# Design review: a nanobody against an XRE family transcriptional regulator

Target, an XRE family regulator from Enterobacterales: MSISQGDKLALIRDSERLTKQQLVDLVGLNYTTYHGYERDKSRMTLDSAIKIFGHPRFHKYQDWFMYDRTDPSRGQIAPALAHNGPEKTQSDHSEKQTG

Starting nanobody: EVQLLESGGGEVQPGGSLRLSCAASGFTFSSYAMSWYRQAPGKQREWVSVIAVSGLTIYAESVKGRFTISRDNAKNTLYLQMSSLRAEDTAVYYCARQTGLFGPSGVDSWGQGTLVTVKP

This is the structural model for those sequences.
């Protein structure tokens, strides 16, 4: 089962509770460029991928984004589909994803 | 006890439309991502769509542009609006409570299913 690069980015951003503007400010991307990635209007460049997944906040999603894989022993996870409510806990899980 | 009860299935001509509903009870509906899956005879159950708690929606490529997932948190109800139906959409459709991973392994509760038949 596979989803588009843009959908994956939207899921990662959503699981971190960020707006598009907040994400681009964190990683140093142009808003219009990033918006185009989420809409699948353009393919993400290597430089943009390095900026996103090199950032400590998003590094944990790299394997899932690139390979549809998780490895909790190395801290590589899939984004959460449910928002954690008002309680403040780390949004993570140890389940592996095959794909 | 978590309960998910699908309805709205039936027979339809190619190109037709159907709206599926899933009544949820026994849990705080608004706190969970919800998804639709389907299973054609003799095939594995496959993911169709998910709606996150935030309202973000994502679709399998095979249904993108034809199906719309939505939810009404006040009524504890999940919906799937299906349009431009094709014979290959014939399947039992399942409402699912999604806990974090795509695919069936990320589902902790299933409904009983509702049959959608698109006549050839």
């Amino acid at each position: 089962m596979s989803i588009s690069q843009g959908d994956k980015l939207a899921l990662i951003r959503d699981s971190e509770r960020l707006t598009k503007q907040q994400l681009v400010d964190l990683v140093g991307l142009n808003y219009t460029t990033y918006h185009g990635y989420e809409r699948d209007k353009s393919r993400m460049t290597l430089d943009s991928a390095i900026k996103i997944f090199g950032h400590p906040r998003f590094h944990k999603y790299q394997d899932w984004f690139m390979y549809d894989r998780t490895d909790p022993s190395r801290g590589q996870i899939a984004p959460a589909l449910a928002h954690n409510g008002p309680e403040k806990t780390q949004s993570d899980h140890s389940e592996k994803q095959t794909g | 006890e978590v309960q998910l009860l699908e309805s709205g299935g039936g027979e339809v001509q190619p190109g037709g439309s159907l709206r599926l509903s899933c009544a949820a009870s026994g849990f705080t509906f608004s706190s969970y991502a919800m998804s639709w899956y389907r299973q054609a005879p003799g095939k594995q159950r496959e993911w169709v769509s998910v709606i996150a708690v935030s309202g973000l929606t994502i679709y399998a490529e095979s249904v993108k542009g034809r199906f719309t997932i939505s939810r009404d948190n006040a009524k504890n109800t999940l919906y799937l609006q299906m349009s431009s139906l094709r014979a290959e959409d014939t399947a039992v459709y399942y409402c699912a409570r999604q806990t974090g991973l795509f695919g069936p392994s990320g589902v902790d509760s299933w409904g009983q299913g509702t049959l959608v038949t698109v006549k050839p």

The target site combines a hydrophobic patch (Met1, Ile3, Leu11, Trp64), a helical face carrying Asp7, Ala10 and Asp14, and a loop spanning Ala78 to Asn84. Numbering is sequential along each chain and follows no antibody scheme.

All structures and binding effects here come from prediction, not laboratory testing. Each variant is built on and compared with the template, the best design so far, and its substitutions are dropped unless it becomes the new template.

## S54H/G100W

In CDR2, Ser54 hydrogen-bonds to target Asp14, while Gly100 in CDR3 grazes target Leu81. The variant is predicted to reduce affinity sharply. No reliable pose emerges, so crowding by the larger side chains is only a guess.

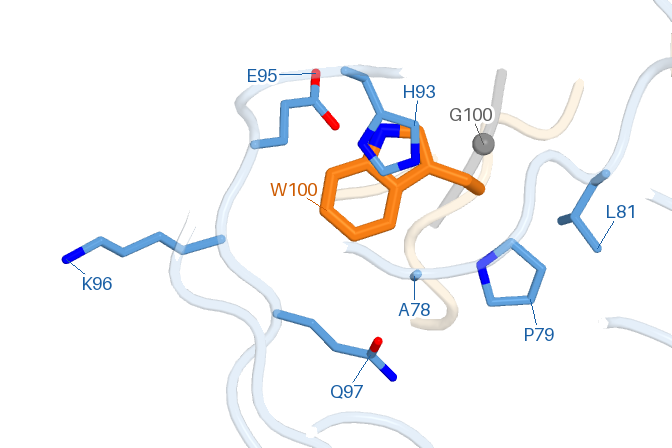
G100W overlaid on the template's pose, with the old residue gray, the new orange and target residues, including Ala78, Pro79 and Leu81, blue. Dashes in these pictures mark polar contacts in a single prediction; only those that persist from model to model count as bonds in the text.

## A52V/F102I

Binder Ala52 skims target Asp14 and Leu81, and Phe102 covers the hydrophobic patch. With this pair, predicted binding gets much better, and the variant becomes the template.

Val52 rests against target Leu81, while Ile102 keeps only target Ile3. Binder Val53 gives up target His83 and gains a backbone hydrogen bond with Leu81. A snugger fit against the loop may explain the gain, though neither substitution is isolated.

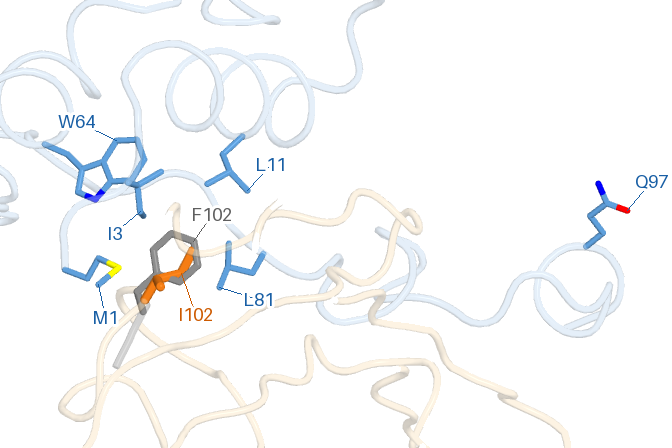
F102I with target Met1, Ile3, Leu11, Trp64 and Leu81.

## S31I/I58T

Ser31 in CDR1 brushes target Ala82, and Ile58 in CDR2 lies against target Asp7 and Leu11. For this binder, the pair greatly hinders modelled binding. Thr58 keeps the same neighbours, and Ile31 makes only glancing contacts. The contacts explain little, although polar threonine may suit Leu11 less well.

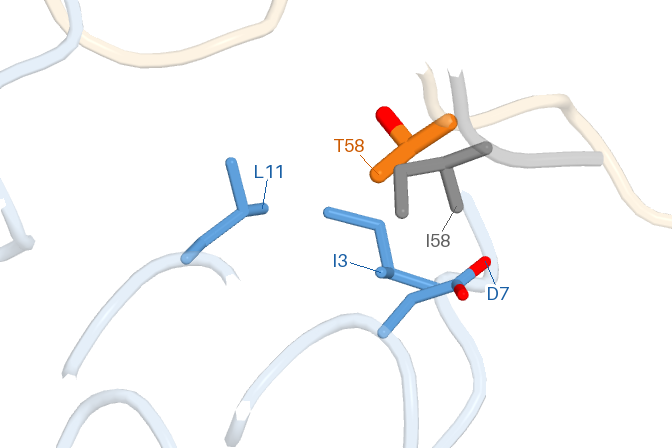
I58T with target Ile3, Asp7 and Leu11.

## S54K/I102L

Binder Ser54 bonds to target Asp14, and Ile102 sits against target Ile3. Predicted affinity turns out far lower.

In a shifted pose, Leu102 reaches target Met1, Ile3 and Leu81, but Lys54 forms no salt bridge with Asp14. Binder Val52 and Val53 lose their hold on target Leu81 and Ala82. Losing serine's short hydrogen bond is a plausible cause.

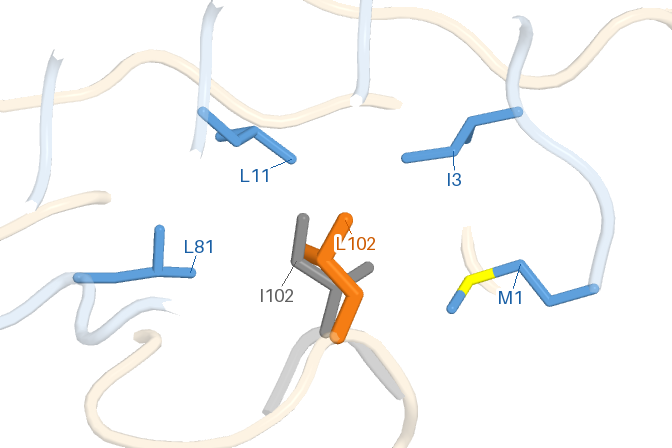
I102L, with the template overlaid on the new pose, beside target Met1, Ile3, Leu11 and Leu81.

## A33L/I58R

Ala33 in CDR1 abuts target Leu81, and Ile58 contacts target Asp7 and Leu11. The variant behaves in prediction as a severely compromised binder. It has no dependable pose. Leucine may crowd the loop, or arginine may bring charge too close to Leu11.

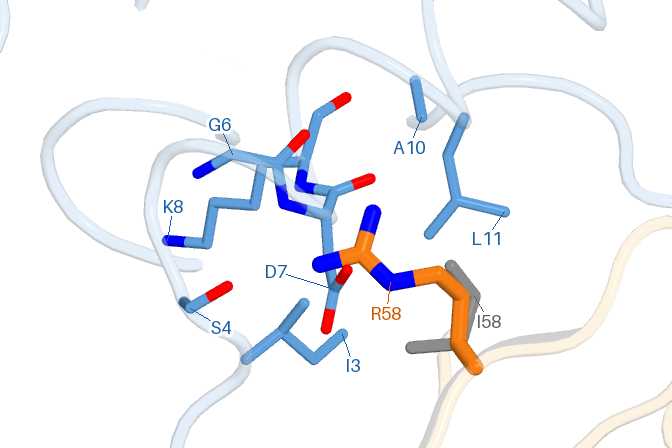
I58R overlaid on the template's pose, near target Asp7, Lys8, Ala10 and Leu11.

## V52L/L56Y

In CDR2, Val52 meets target Leu81, and Leu56 spans target Ala10, Leu11 and Asp14. With these substitutions in place, the nanobody is expected to bind worse.

Tyr56 hydrogen-bonds to target Asp7 and the Glu38 backbone, while Leu52 extends to target Leu11 and Asp14. The pose moves and CDR1 gains loop contacts, but binder Val53 loses its backbone bond and Lys64 its salt bridge to target Asp7. Leucine may be too bulky between helix and loop.

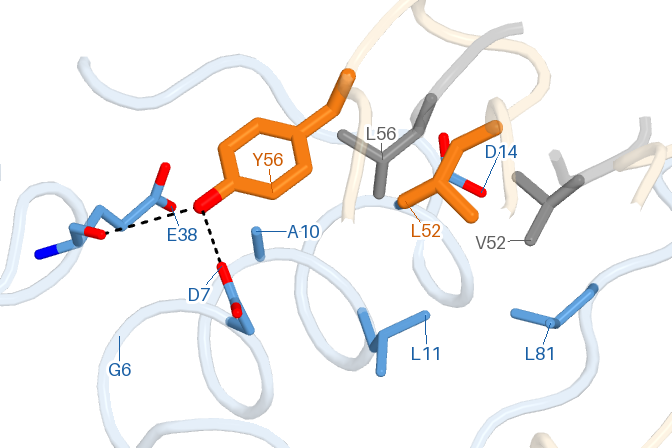
V52L and L56Y with target Asp7, Leu11, Asp14, Glu38 and Leu81.

## L56I/G100Q

Binder Leu56 covers target Ala10, Leu11 and Asp14, and Gly100 hardly reaches target Leu81. The change is computed to be affinity-reducing. Ile56 retains only Ala10, Gln100 adds nothing, and a shift transfers loop contacts from CDR2 to CDR1. Isoleucine, branching nearer the backbone, may cover the helix less well.

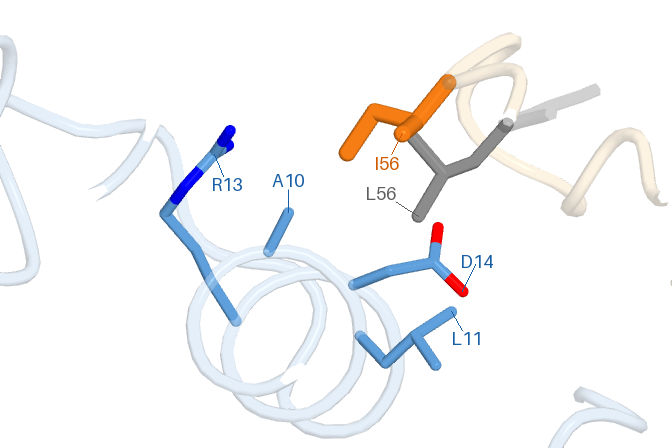
L56I with target Ala10, Leu11, Arg13 and Asp14.

## S54Q/I58V

Both positions face the target helix, Ser54 at Asp14 and Ile58 at Asp7 and Leu11. Here, predicted binding gets much worse. Val58 keeps its partners, but Gln54 loses the Asp14 bond and binder Val53 its backbone bond. Glutamine may be too long, and valine may bury less surface.

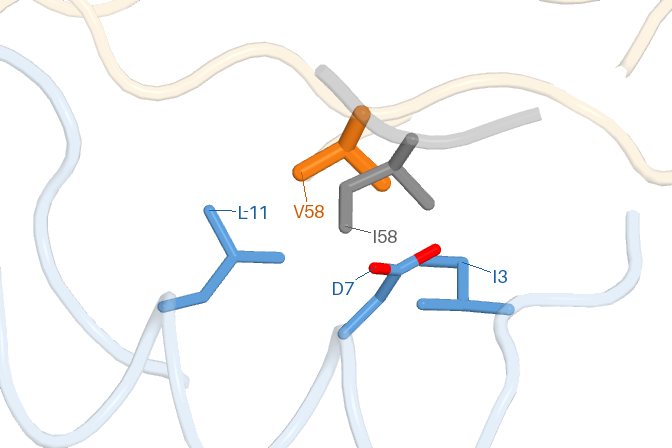
I58V with target Ile3, Asp7 and Leu11.

## S54N/T99L

Binder Ser54 bonds to target Asp14, whereas Thr99 in CDR3 has no steady partner. The pair strongly hinders predicted binding.

Asn54 preserves the Asp14 bond, and Leu99 skims target Leu81 and Ala82, both of which binder Val53 releases. Bonding to Asp14 is apparently not enough, and either substitution could disturb the fit against the loop.

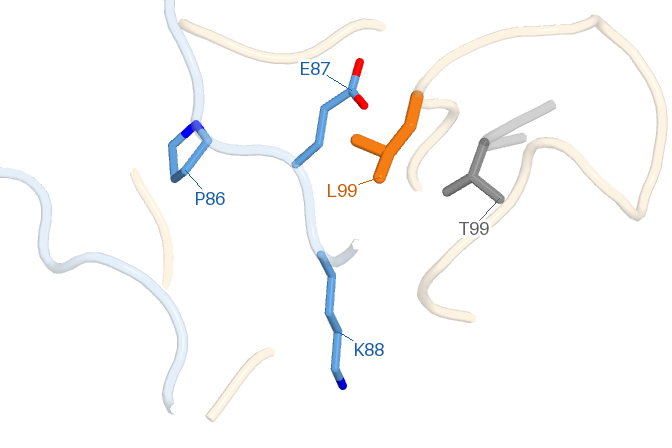
T99L with target Pro86, Glu87 and Lys88.

## Y59F/G100Q

Binder Tyr59 and Gly100 lightly touch target Asp7 and Leu81, respectively. Computed affinity turns out lower. The pose shifts, but both contacts remain marginal and offer no clear explanation.

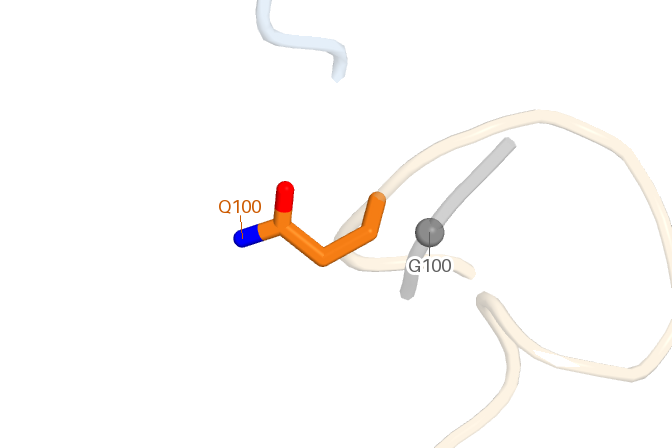
G100Q, with no target residue close enough to draw.

## A33S/V52F

Binder Ala33 and Val52 both press against target Leu81. The variant is modelled as a much weaker binder. No trustworthy pose results. Phenylalanine may overfill the space beside Leu81, consistent with the earlier leucine variant.

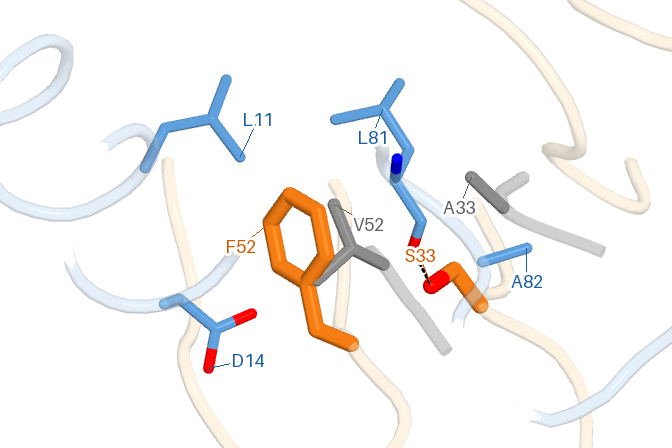
A33S and V52F with target Leu11, Asp14, Leu81 and Ala82.

## S54K/G100F

Binder Ser54 pairs with target Asp14, and Gly100 borders target Leu81. With both replaced, the nanobody is expected to bind far worse. Its placement is uncertain, but the result fits a preference for small residues at one or both positions.

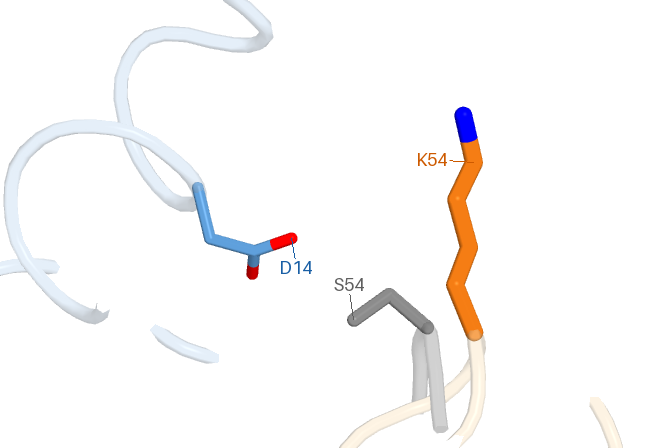
S54K with target Asp14.

## A33S/L101N

Binder Ala33 contacts target Leu81, while Leu101 in CDR3 brushes target Trp64, Thr70 and Ala78. The variant is predicted to reduce affinity.

Ser33 adds a hydrogen bond to the Leu81 backbone, but binder Val53 loses its own, along with its contact with target Ala82. Asn101 no longer reaches Trp64. Exchanging one bond for another may gain too little to offset the lost hydrophobic contact.

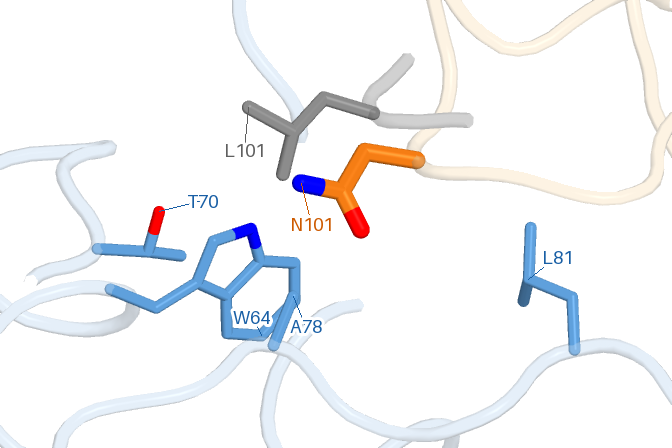
L101N with target Trp64, Thr70, Ala78 and Leu81.

## A33G/S54K

Binder Ala33 sets its methyl group against target Leu81, and Ser54 bonds to target Asp14. With this pair, modelled binding gets much worse. The pose is unresolved, perhaps because anchors on both loop and helix are removed.

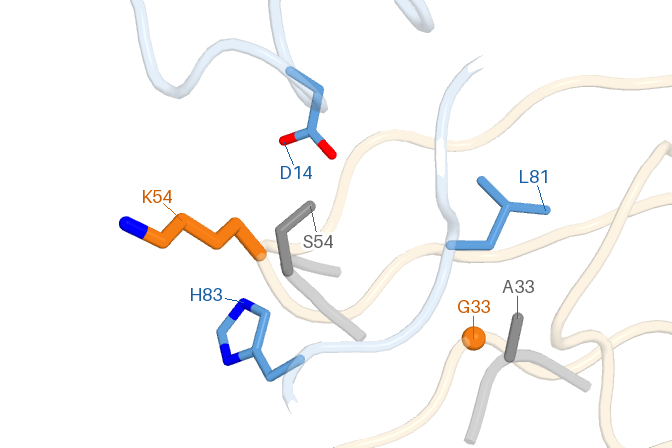
A33G and S54K with target Asp14, Leu81 and His83.

## I58F/I102M

Binder Ile58 rests on target Asp7 and Leu11, and Ile102 on target Ile3. These substitutions greatly hinder predicted binding.

Phe58 adds target Ala10, but Met102 loses Ile3. In the shifted pose, binder Tyr32 and Leu101 gain contacts while Val52 and Val53 release target Leu81 and Ala82. The ring may displace CDR2, or methionine may fit the patch poorly.

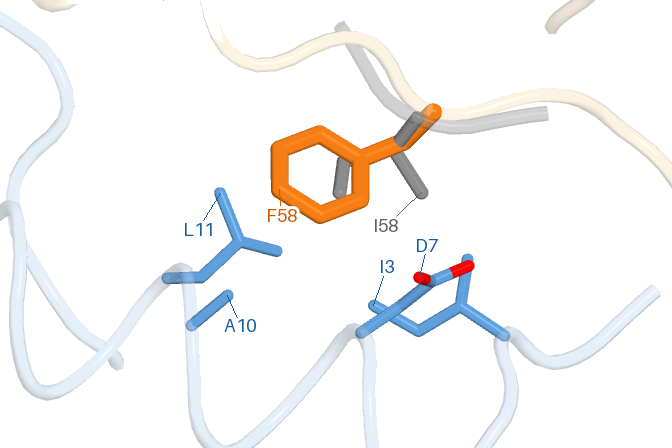
I58F with target Ile3, Asp7, Ala10 and Leu11.

## L56Y/I102L

Binder Leu56 lies across target Ala10, Leu11 and Asp14, and Ile102 meets target Ile3. Predicted affinity turns out higher, and this variant becomes the template.

Tyr56 hydrogen-bonds to target Asp7 and rests against it and Ala10, while Leu102 covers target Met1 and Ile3. The pose shifts, and binder Val52 and Val53 release Leu81 and Ala82. Instead, binder Ser31 forms a backbone bond with target His83, and Tyr32 engages target Ala82 and Asn84.

Tyrosine's hydroxyl and ring plausibly suit this partly acidic face. Both substitutions appear in earlier losing variants, which casts suspicion on their partners there, V52L and S54K, although neither earns the credit alone.

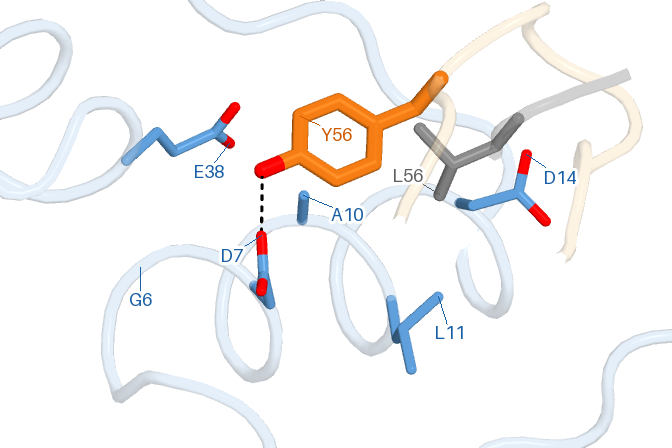
L56Y with target Asp7, Ala10, Leu11, Asp14 and Glu38.

## V53I/Q98S

Binder Val53 leans on target His83, and Gln98 in CDR3 grazes target Leu81. The variant behaves in prediction as a much poorer binder. Ile53 adds target Ala82 and Ser98 settles against Leu81, so the contacts do not explain the loss.

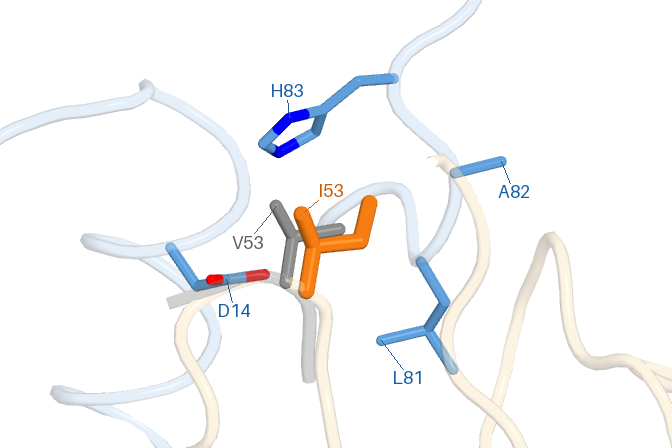
V53I with target Asp14, Leu81, Ala82 and His83.

## Final design: A52V/L56Y/F102L

The best design overall is predicted to bind far better than the start, with a confidently modelled interface.

Final sequence: EVQLLESGGGEVQPGGSLRLSCAASGFTFSSYAMSWYRQAPGKQREWVSVIVVSGYTIYAESVKGRFTISRDNAKNTLYLQMSSLRAEDTAVYYCARQTGLLGPSGVDSWGQGTLVTVKP

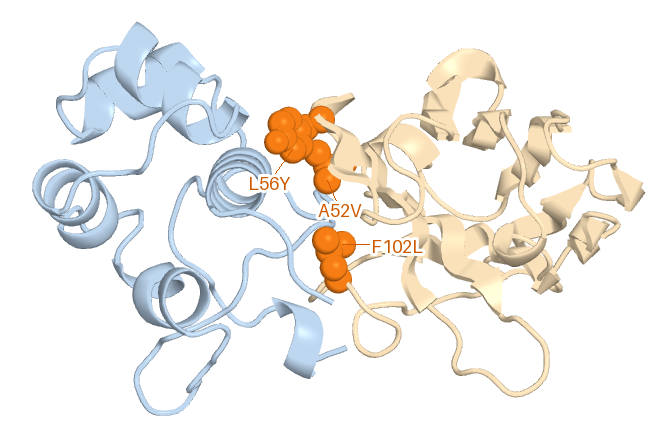
The final complex, with the target pale blue, the binder pale orange and side chains that differ from the start as orange spheres.

## What this target wants

On the target helix, the predictions favor a small hydrogen-bonding residue, Ser54, at Asp14, with compact Val52 alongside. Binder Tyr56 supplies a hydroxyl for target Asp7, and Ile58 a hydrophobic surface for target Leu11. Nonpolar side chains cover the patch: framework Trp47 and CDR3 Leu102 meet target Met1 and Ile3, while Leu101 meets target Trp64 and Ala78.

At the loop, the predictions favor backbone pairing, from binder Ser31 to target His83 and from binder Ala33 and Thr99 to target Leu81. Binder Tyr32 and Val53 add side-chain contacts there.

Because substitutions come in pairs, cautions about single positions are inferences. The predictions argue against replacing binder Ala33, Ser54, Ile58 or Gly100, and against exceeding valine's size at position 52. Every variant that places lysine or arginine opposite the target's aspartates fares much worse in prediction, so the favored binder meets them with neutral hydrogen-bond donors and stays compact around target Leu81.